# Redesigning a three-helix minibinder against a Crb2-type Tudor domain

The target is the Tudor domain-containing protein annotated as DNA repair protein Crb2, from Planctomycetia. Many Tudor domains recognise methylated lysine or arginine. Everything below, structures and outcomes alike, was computed; no binding was measured in an assay.

Target sequence: MLRFLMLSMALLTTTSSMAADFEVGDSVLALWAPDNAFFVGTIVERSTTGYSIVFEDGDTATVAAAQVRKNDIKVDSKVMARWKDGSFYPGTVAKVVGRALYIHYDDGDKGWAPWSWIAVK

The site studied here lies mostly on the target's strands, which supply K95, V97, A100, Y102, W112, A113 and P114. A loop adds G98 and R99. It is a largely hydrophobic and aromatic surface, with positive charge from K95 and R99.

The binder is an 83-residue minibinder.

Starting sequence: SLTEAQQRDVILTILDELQKMEDEGMTENEERIDRMLEAVIASDKSPREKLREMLRVLEENMGDNPSEVLIRIRRILEEALAQ

This is the structural model for those sequences.
Amino acid sequence: MLRFLMLSMALLTTTSSMAADFEVGDSVLALWAPDNAFFVGTIVERSTTGYSIVFEDGDTATVAAAQVRKNDIKVDSKVMARWKDGSFYPGTVAKVVGRALYIHYDDGDKGWAPWSWIAVK
Amino acid sequence: SLTEAQQRDVILTILDELQKMEDEGMTENEERIDRMLEAVIASDKSPREKLREMLRVLEENMGDNPSEVLIRIRRILEEALAQ
Repeated sequence: MLRFLMLSMALLTTTSSMAADFEVGDSVLALWAPDNAFFVGTIVERSTTGYSIVFEDGDTATVAAAQVRKNDIKVDSKVMARWKDGSFYPGTVAKVVGRALYIHYDDGDKGWAPWSWIAVK
Repeated sequence: SLTEAQQRDVILTILDELQKMEDEGMTENEERIDRMLEAVIASDKSPREKLREMLRVLEENMGDNPSEVLIRIRRILEEALAQ
């Protein structure tokens, strides 16, 4: 008599509890197609096919949902980081202080980089 | 006067100087100053407010015989804030 009313509510709660939805304002890693690499940016718009991104250097792109990842870069993360010469090199995050990261490059160089200089493959 | 981007570059220069101090070995007073400056850098304040607060930390805490690194950091801050 009363059982069937409770089942429909449980199904709705189960589907709505999924994590990992990105919202406007979220800091993310998003594909920058020209370099075929993921860069740090902010979601500024949702679309029917994905997200509009403003990257840390001011560039923009619209990307599919599969081309957006959580920004989980932290101490010990392996990254590609820009060096003074403008090229990107592999390294490891040693320290994070606000808007800057201290990078230990695989070749033994070390230096501070802003978030706009960080990429992931 | 400096733009916000130029002020962020000054903050990166200060982080480089702090790293030299950390690499060379720090006194207890230098360790305390290092932590205070990094806390200011990590805060939500504007770049100009961060520069101002870092200078205040140095003015209040350097003592009578500061290291060359602390003297350079103070000079960097004074020059950036004078512009």

In the starting model, two binder helices met the target. On helix 1, L12 packed against the target's P114, and L15 packed against W112 while its backbone hydrogen-bonded to the same residue. Q19 lay against Y102, and E22 formed a salt bridge with K95. R8 sat near R99, an unfavorable pairing of like charges. On helix 2, E38 formed a second salt bridge with K95 and also packed on V97, which I41 covered too.

Each mutant below was built from the working design, meaning the best design up to that point, and was compared with it. A mutant replaced the working design only if it was predicted to bind better.

## I41Y and A42N

This mutant carried two neighboring mutations on binder helix 2, I41Y and A42N. Its binding was predicted to be far worse than that of the working design, which stayed unchanged. Before the change, I41 packed on the target's V97, and A42 made only slight contact with V97 and G98. The model gave no reliable placement for the mutant, so its new contacts cannot be read. Possibly the larger, more polar pair suited the small space around V97 and G98 poorly, but the two effects cannot be separated.

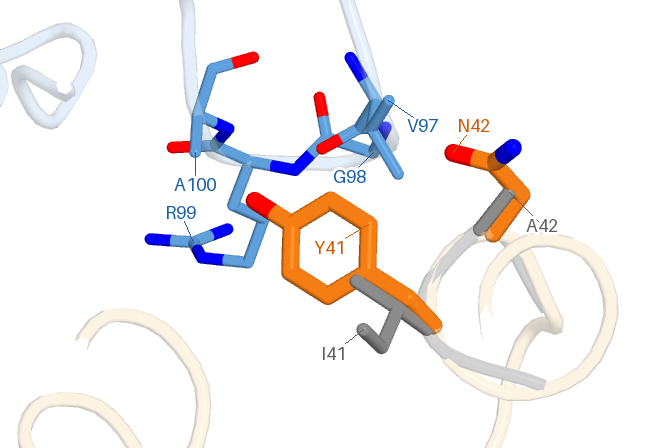
Close-up of I41Y and A42N, with the old side chains in gray, the new ones in orange and the target's V97, G98, R99 and A100 in blue. Throughout, dashed lines are the polar contacts of just the one model drawn; the discussion ignores those that don't recur across predictions.

## A42R

The next mutation, A42R, changed one of those helix 2 positions alone. In silico, the mutant's affinity declined greatly relative to the working design, and the mutation was dropped. A42 had been a small residue just grazing the target's V97 and G98. Arginine is long and positively charged, and no dependable pose emerged with it in place. A reasonable inference is that its bulk could not be accommodated where alanine had fitted.

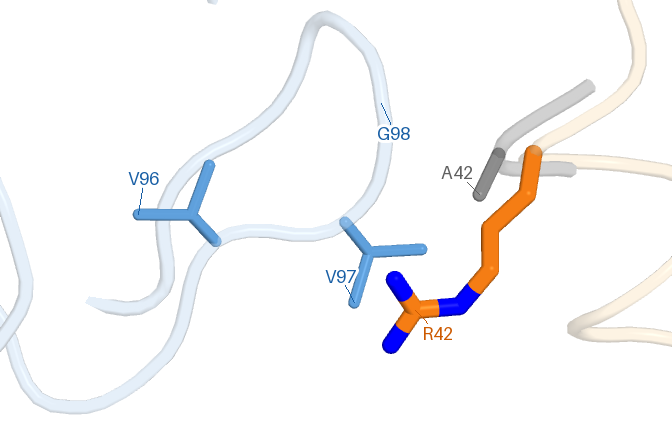
Close-up of A42R beside the target's V96, V97 and G98.

## L15R and Q19N

Here two helix 1 residues changed together, L15R and Q19N. Following these mutations, the binder was predicted to bind the target much more weakly, so the working design was kept. L15 had packed on the target's W112, and Q19 on Y102. The mutant's interface could not be modelled with confidence. Placing a charged side chain against the aromatic W112 probably cost hydrophobic contact, though the shorter N19 may have contributed as well.

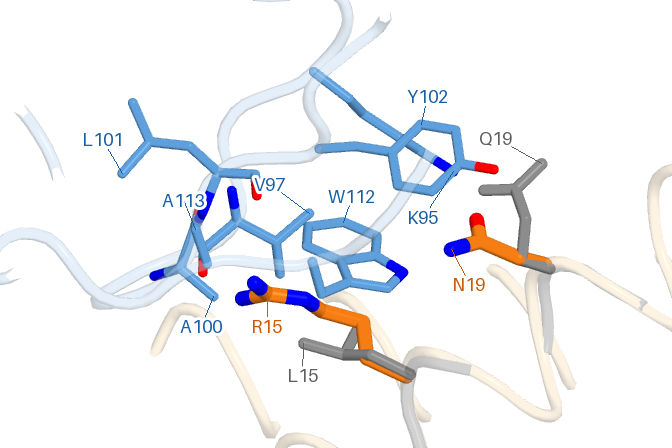
Close-up of L15R and Q19N with the target's K95, V97, A100, L101, Y102, W112 and A113.

## E22F and E38D

This mutant altered both acids facing the target's K95, through E22F on helix 1 and E38D on helix 2. With the working design as the baseline, the pair lowered predicted affinity by a wide margin and was not carried forward. E22 and E38 had each formed a salt bridge with K95, and E38 had also packed on V97. Phenylalanine cannot form a salt bridge, and aspartate, though still acidic, is shorter than glutamate. Weaker charge pairing with K95 is therefore a likely cause, but the pose was too uncertain to show it.

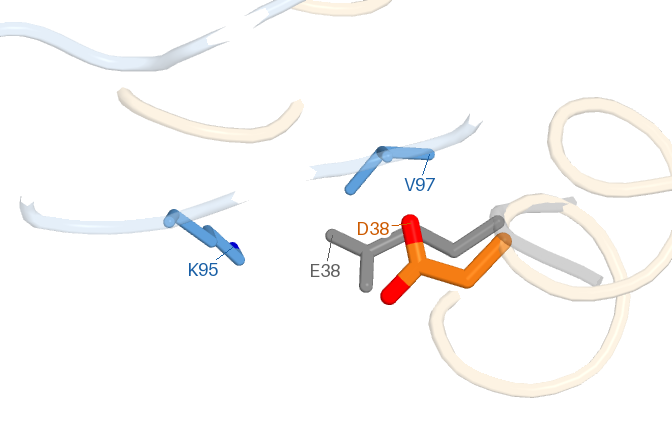
Close-up of E22F and E38D, showing position 38 with the target's K95 and V97.

## E4D

E4D was a conservative mutation near the start of helix 1. Binding of the mutant was predicted to be on par with that of the working design, so it was not adopted. Neither E4 nor D4 held any steady contact with the target. The charge was also unchanged, so a neutral result is what one would expect.

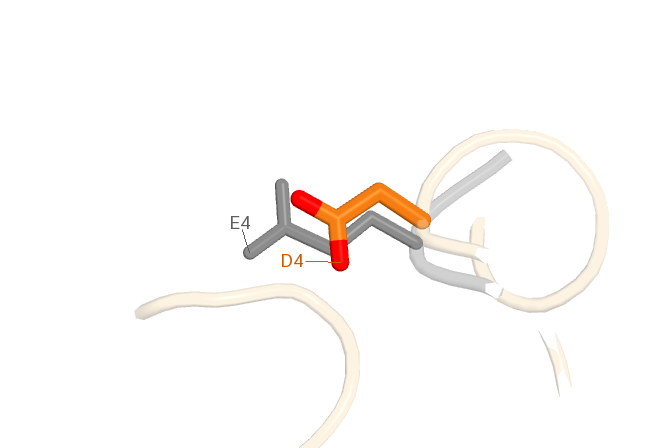
Close-up of E4D, where no target residue is close enough to be drawn.

## Q19E

Q19E replaced a neutral helix 1 side chain with an acid of nearly the same size. In silico, the mutant's affinity fell far below that of the working design, which remained in place. Q19 had packed on the target's Y102. An acid near K95 might have looked attractive, yet the model found no trustworthy pose. One possible reason is that E19 added negative charge close to E22 and E38, which already served K95.

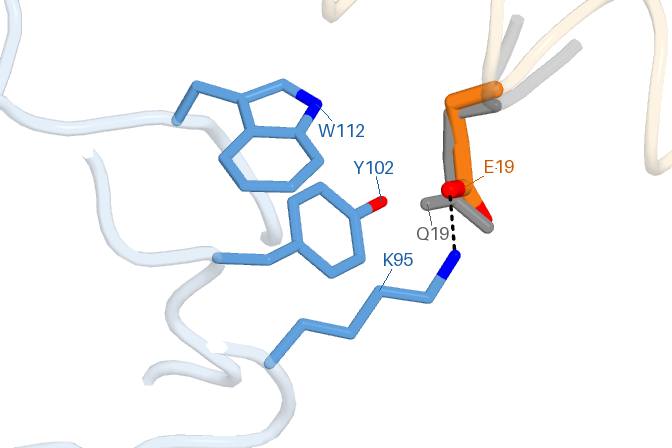
Close-up of Q19E with the target's K95, Y102 and W112.

## R8F and L12A

This mutant paired two helix 1 mutations, R8F and L12A. Following them, the binder was predicted to bind the target more strongly, and it became the new working design. R8 had faced the like-charged R99; F8 instead packed on the target's A100, W112, A113 and P114. L12 had packed on P114, while A12 only grazed W112.

Contacts shifted elsewhere too. D16 gained a hydrogen bond to W112, L15 lost its backbone hydrogen bond there but now packed on V97 and W112, and Q19 lost its packing on Y102. K50 came near R99, a new pairing of like charges. The broad hydrophobic contact of F8 is the likeliest source of the gain, but the mutations were not tested separately.

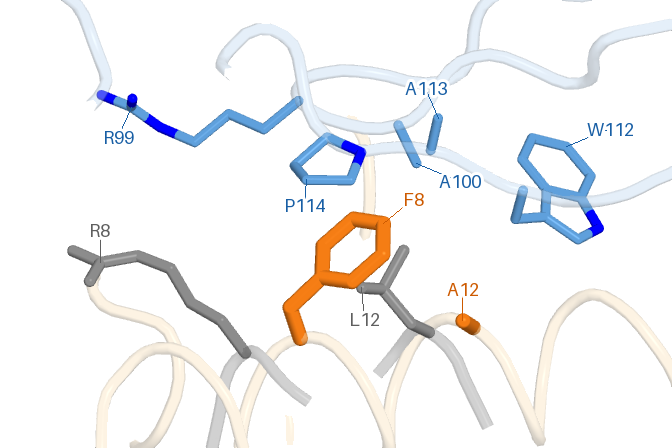
Close-up of R8F and L12A with the target's R99, A100, W112, A113 and P114.

## F8E

F8E tested the newly introduced phenylalanine on its own. With the working design as the baseline, this mutation lowered predicted affinity greatly, and F8 was retained. F8 had covered the target's A100, W112, A113 and P114. Glutamate is charged and cannot replace that hydrophobic, aromatic contact. The model offered no firm pose, so any attraction between E8 and R99 evidently did not rescue the interface.

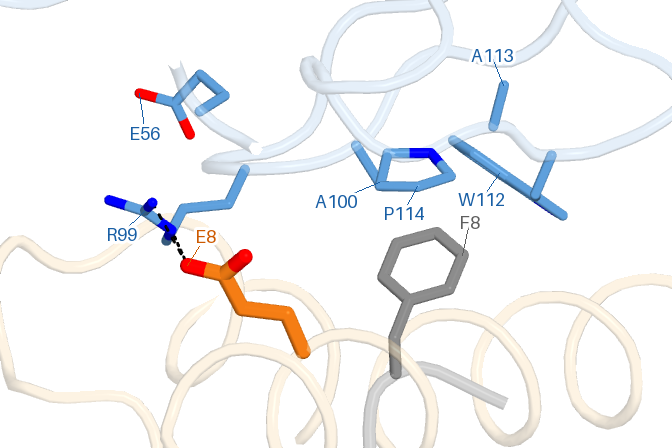
Close-up of F8E with the target's E56, R99, A100, W112, A113 and P114.

## E38V and A42L

Two helix 2 positions changed here, E38V and A42L. Binding of the mutant was predicted to be far worse than that of the working design, and neither mutation was kept. E38 had bridged to the target's K95 while packing on V97; A42 had lightly touched V97 and G98. Both replacements are hydrophobic, but the mutant had no well-defined pose. Valine gives up the charge, and leucine adds bulk at a position that had been small; either could be responsible.

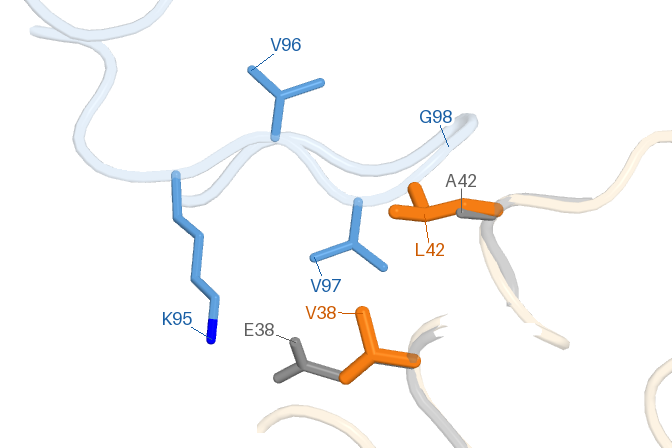
Close-up of E38V and A42L with the target's K95, V96, V97 and G98.

## L15S and E38N

This mutant joined L15S on helix 1 to E38N on helix 2. In silico, its affinity declined sharply relative to the working design, which was left as it was. L15 had packed on the target's V97 and W112, and E38 had contacted K95 and V97. Serine is small and polar, so it probably gave up much of leucine's hydrophobic contact. Asparagine also removed a charge, and with no reliable pose the two losses cannot be weighed against each other.

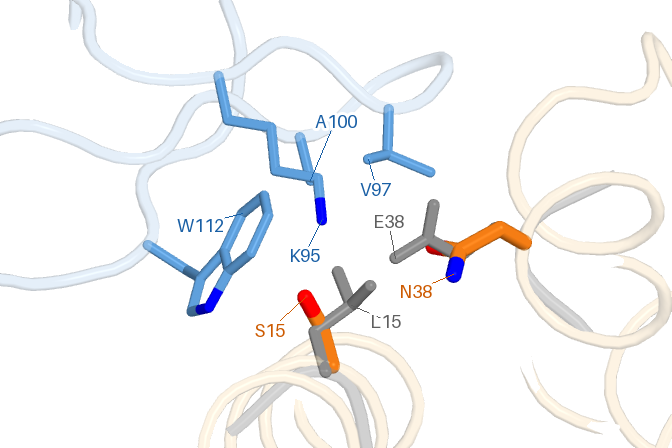
Close-up of L15S and E38N with the target's K95, V97, A100 and W112.

## F8D, A12L and L15R

Three helix 1 mutations came together: F8D, A12L and L15R. Following them, the binder was predicted to bind the target far more weakly, and the working design stood. F8 and L15 had supplied hydrophobic contact to the target's W112 and its neighbors, while A12 only brushed W112. Two of the three changes put charge on this greasy surface, a plausible reason for the collapse of a confident pose. The effect of restoring L12 cannot be judged from this mutant.

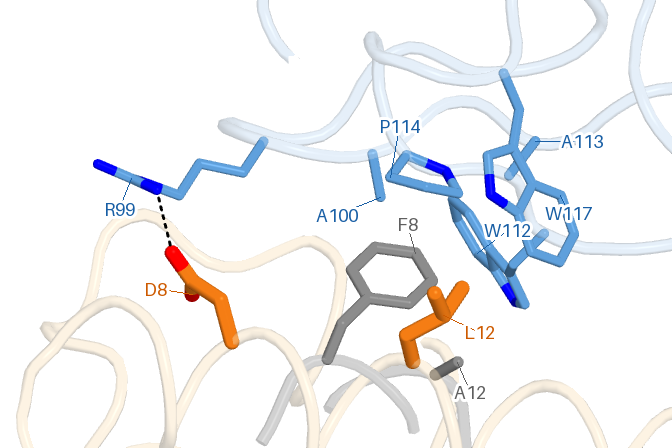
Close-up of F8D, A12L and L15R, showing positions 8 and 12 with the target's R99, A100, W112, A113, P114 and W117.

## D34S, M36A and E38Y

This mutant changed three helix 2 residues, D34S, M36A and E38Y. With the working design as the baseline, the set raised predicted affinity, and all three were carried forward. Positions 34 and 36 had no steady target contact before or after. E38 lost its salt bridge with the target's K95, but Y38 still packed on V97, and Q19 gained a hydrogen bond to K95. Tyrosine's large aromatic side chain may suit V97 well, though the gain belongs to the set as a whole.

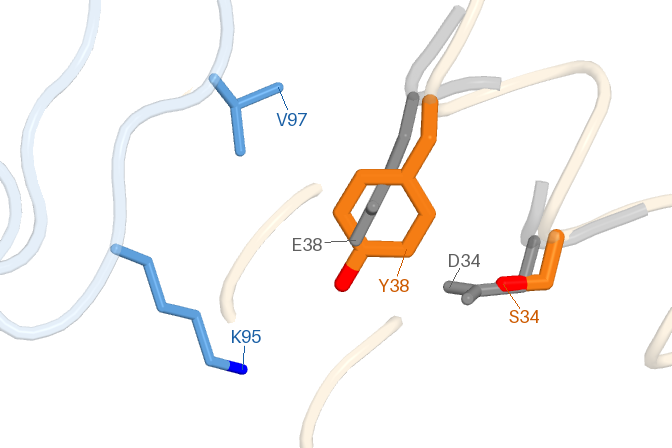
Close-up of D34S and E38Y with the target's K95 and V97.

## Q19L

Q19L was a single mutation on helix 1. Binding of the mutant was predicted to be better than that of the working design, and it took over that role. Q19 had hydrogen-bonded to the target's K95 and packed on Y102. L19 gave up the hydrogen bond but packed on K95, Y102 and W112. The inference is that wider hydrophobic contact with the two aromatic residues outweighed one polar interaction.

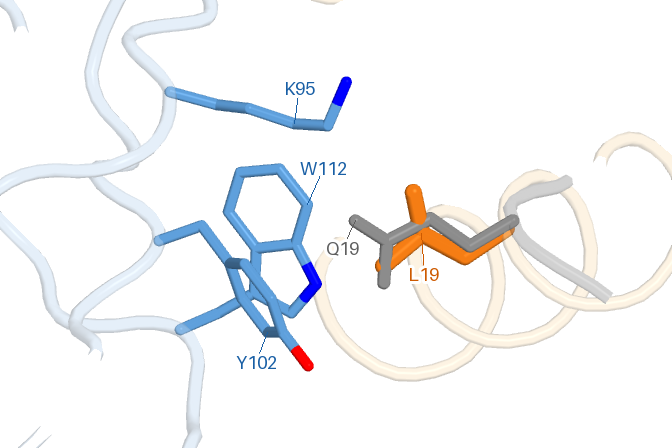
Close-up of Q19L with the target's K95, Y102 and W112.

## I41L and K45R

This mutant combined I41L on helix 2 with K45R in a loop. In silico, its affinity was about level with that of the working design, so neither mutation was adopted. I41 had packed on the target's V97, whereas L41 touched V97 and G98 only lightly. R45 came into slight contact with R99, where K45 had had no steady contact. Both swaps preserved the general chemistry, hydrophobic in one case and positive in the other, which fits a small net effect.

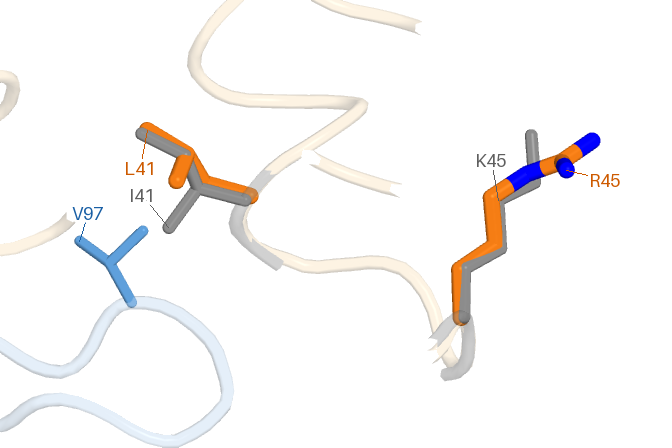
Close-up of I41L and K45R, showing position 41 with the target's V97.

## F8E and L15E

Two hydrophobic helix 1 residues became acids here, F8E and L15E. Following these mutations, the binder was predicted to bind the target much more weakly, and the working design was unchanged. F8 had packed on the target's A100, W112, A113 and P114, and L15 on V97 and W112. The mutant was modelled in a different pose, with neither glutamate in steady contact with the target. Losing both hydrophobic anchors to charge probably undid the original arrangement.

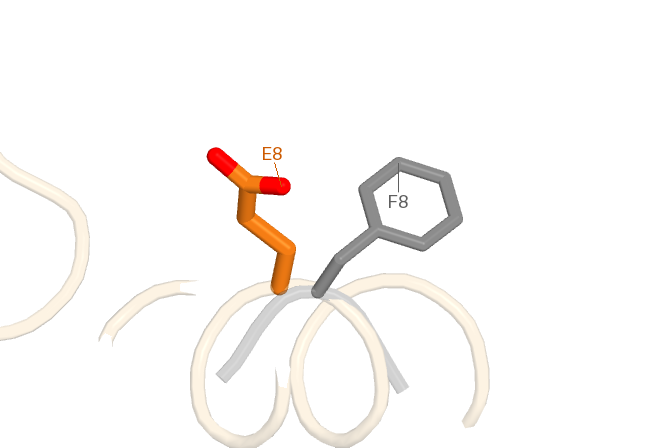
Close-up of F8E from the mutant that also carried L15E, with no target residue close enough to be drawn.

## F8W

F8W exchanged one aromatic residue for a larger one. With the working design as the baseline, it lowered predicted affinity severely and was rejected. F8 had packed on the target's A100, W112, A113 and P114. Tryptophan is also aromatic and hydrophobic, so chemistry alone does not explain the loss. Its extra size may have been too much for this spot, but without a dependable pose that remains a guess.

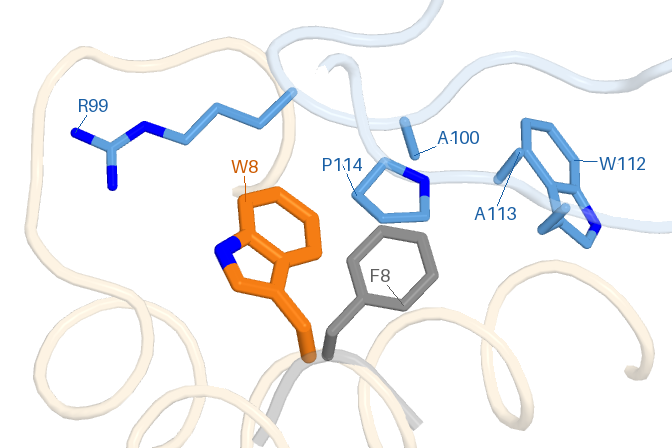
Close-up of F8W with the target's R99, A100, W112, A113 and P114.

## L15Y

L15Y placed an aromatic ring at a central helix 1 position. Binding of the mutant was predicted to be far worse than that of the working design, so L15 stayed. L15 had packed on the target's V97 and W112. Tyrosine is bulkier and carries a polar hydroxyl, and the model could not place the mutant reliably. The likely inference is that the space beside V97 and W112 suited leucine's size better.

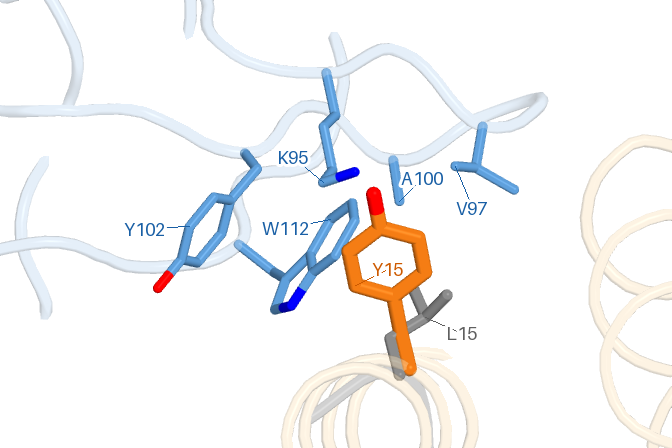
Close-up of L15Y with the target's K95, V97, A100, Y102 and W112.

## The final design

The best design overall was the one reached with Q19L. It differs from the start by R8F, L12A, Q19L, D34S, M36A and E38Y, and its affinity was predicted to be far better than that of the starting design.

Final sequence: SLTEAQQFDVIATILDELLKMEDEGMTENEERISRALYAVIASDKSPREKLREMLRVLEENMGDNPSEVLIRIRRILEEALAQ

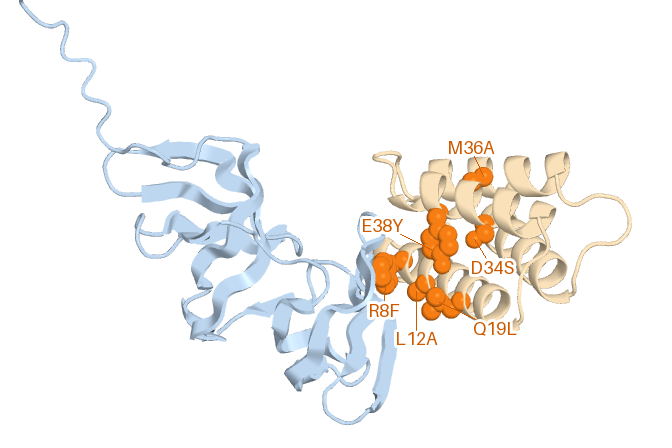
The whole final complex, with the target in pale blue, the binder in pale orange and the side chains that differ from the start as orange spheres.

## What this target wants from a binder

The predictions favored a hydrophobic face on helix 1, turned toward the target's W112 and its neighbors. At position 8, phenylalanine was the best choice seen. Glutamate and tryptophan each failed there alone, which argues for a hydrophobic side chain of limited size. Alanine at position 12 accompanied F8 in the improved design, but its own contribution was never isolated.

Position 15 favored leucine, packed on V97 and W112. Tyrosine failed there by itself, and arginine, serine and glutamate appeared only in poorly predicted combinations. Position 19 also favored leucine, which spanned K95, Y102 and W112; glutamate at that position was strongly disfavored in the starting design. Between these residues, D16 contributed a hydrogen bond to W112, although no mutation tested it.

On helix 2, V97 called for hydrophobic cover. Y38 supplied it in the final design, but arrived with two other mutations, so its value is likely rather than proven even within the model. I41 packed there as well, and leucine seemed tolerable in its place. Position 42 is best left small: arginine alone was strongly disfavored, and larger replacements in combinations fared no better.

The main things to avoid are charge against the W112 surface and excess bulk at positions 8, 15 and 42. Salt bridges to K95 deserve a more cautious reading. Altering both original acids coincided with a large predicted loss, yet a later design improved after giving up the one from E38. K50 still sits near the like-charged R99 in the final model, an unfavorable pairing that no mutation addressed.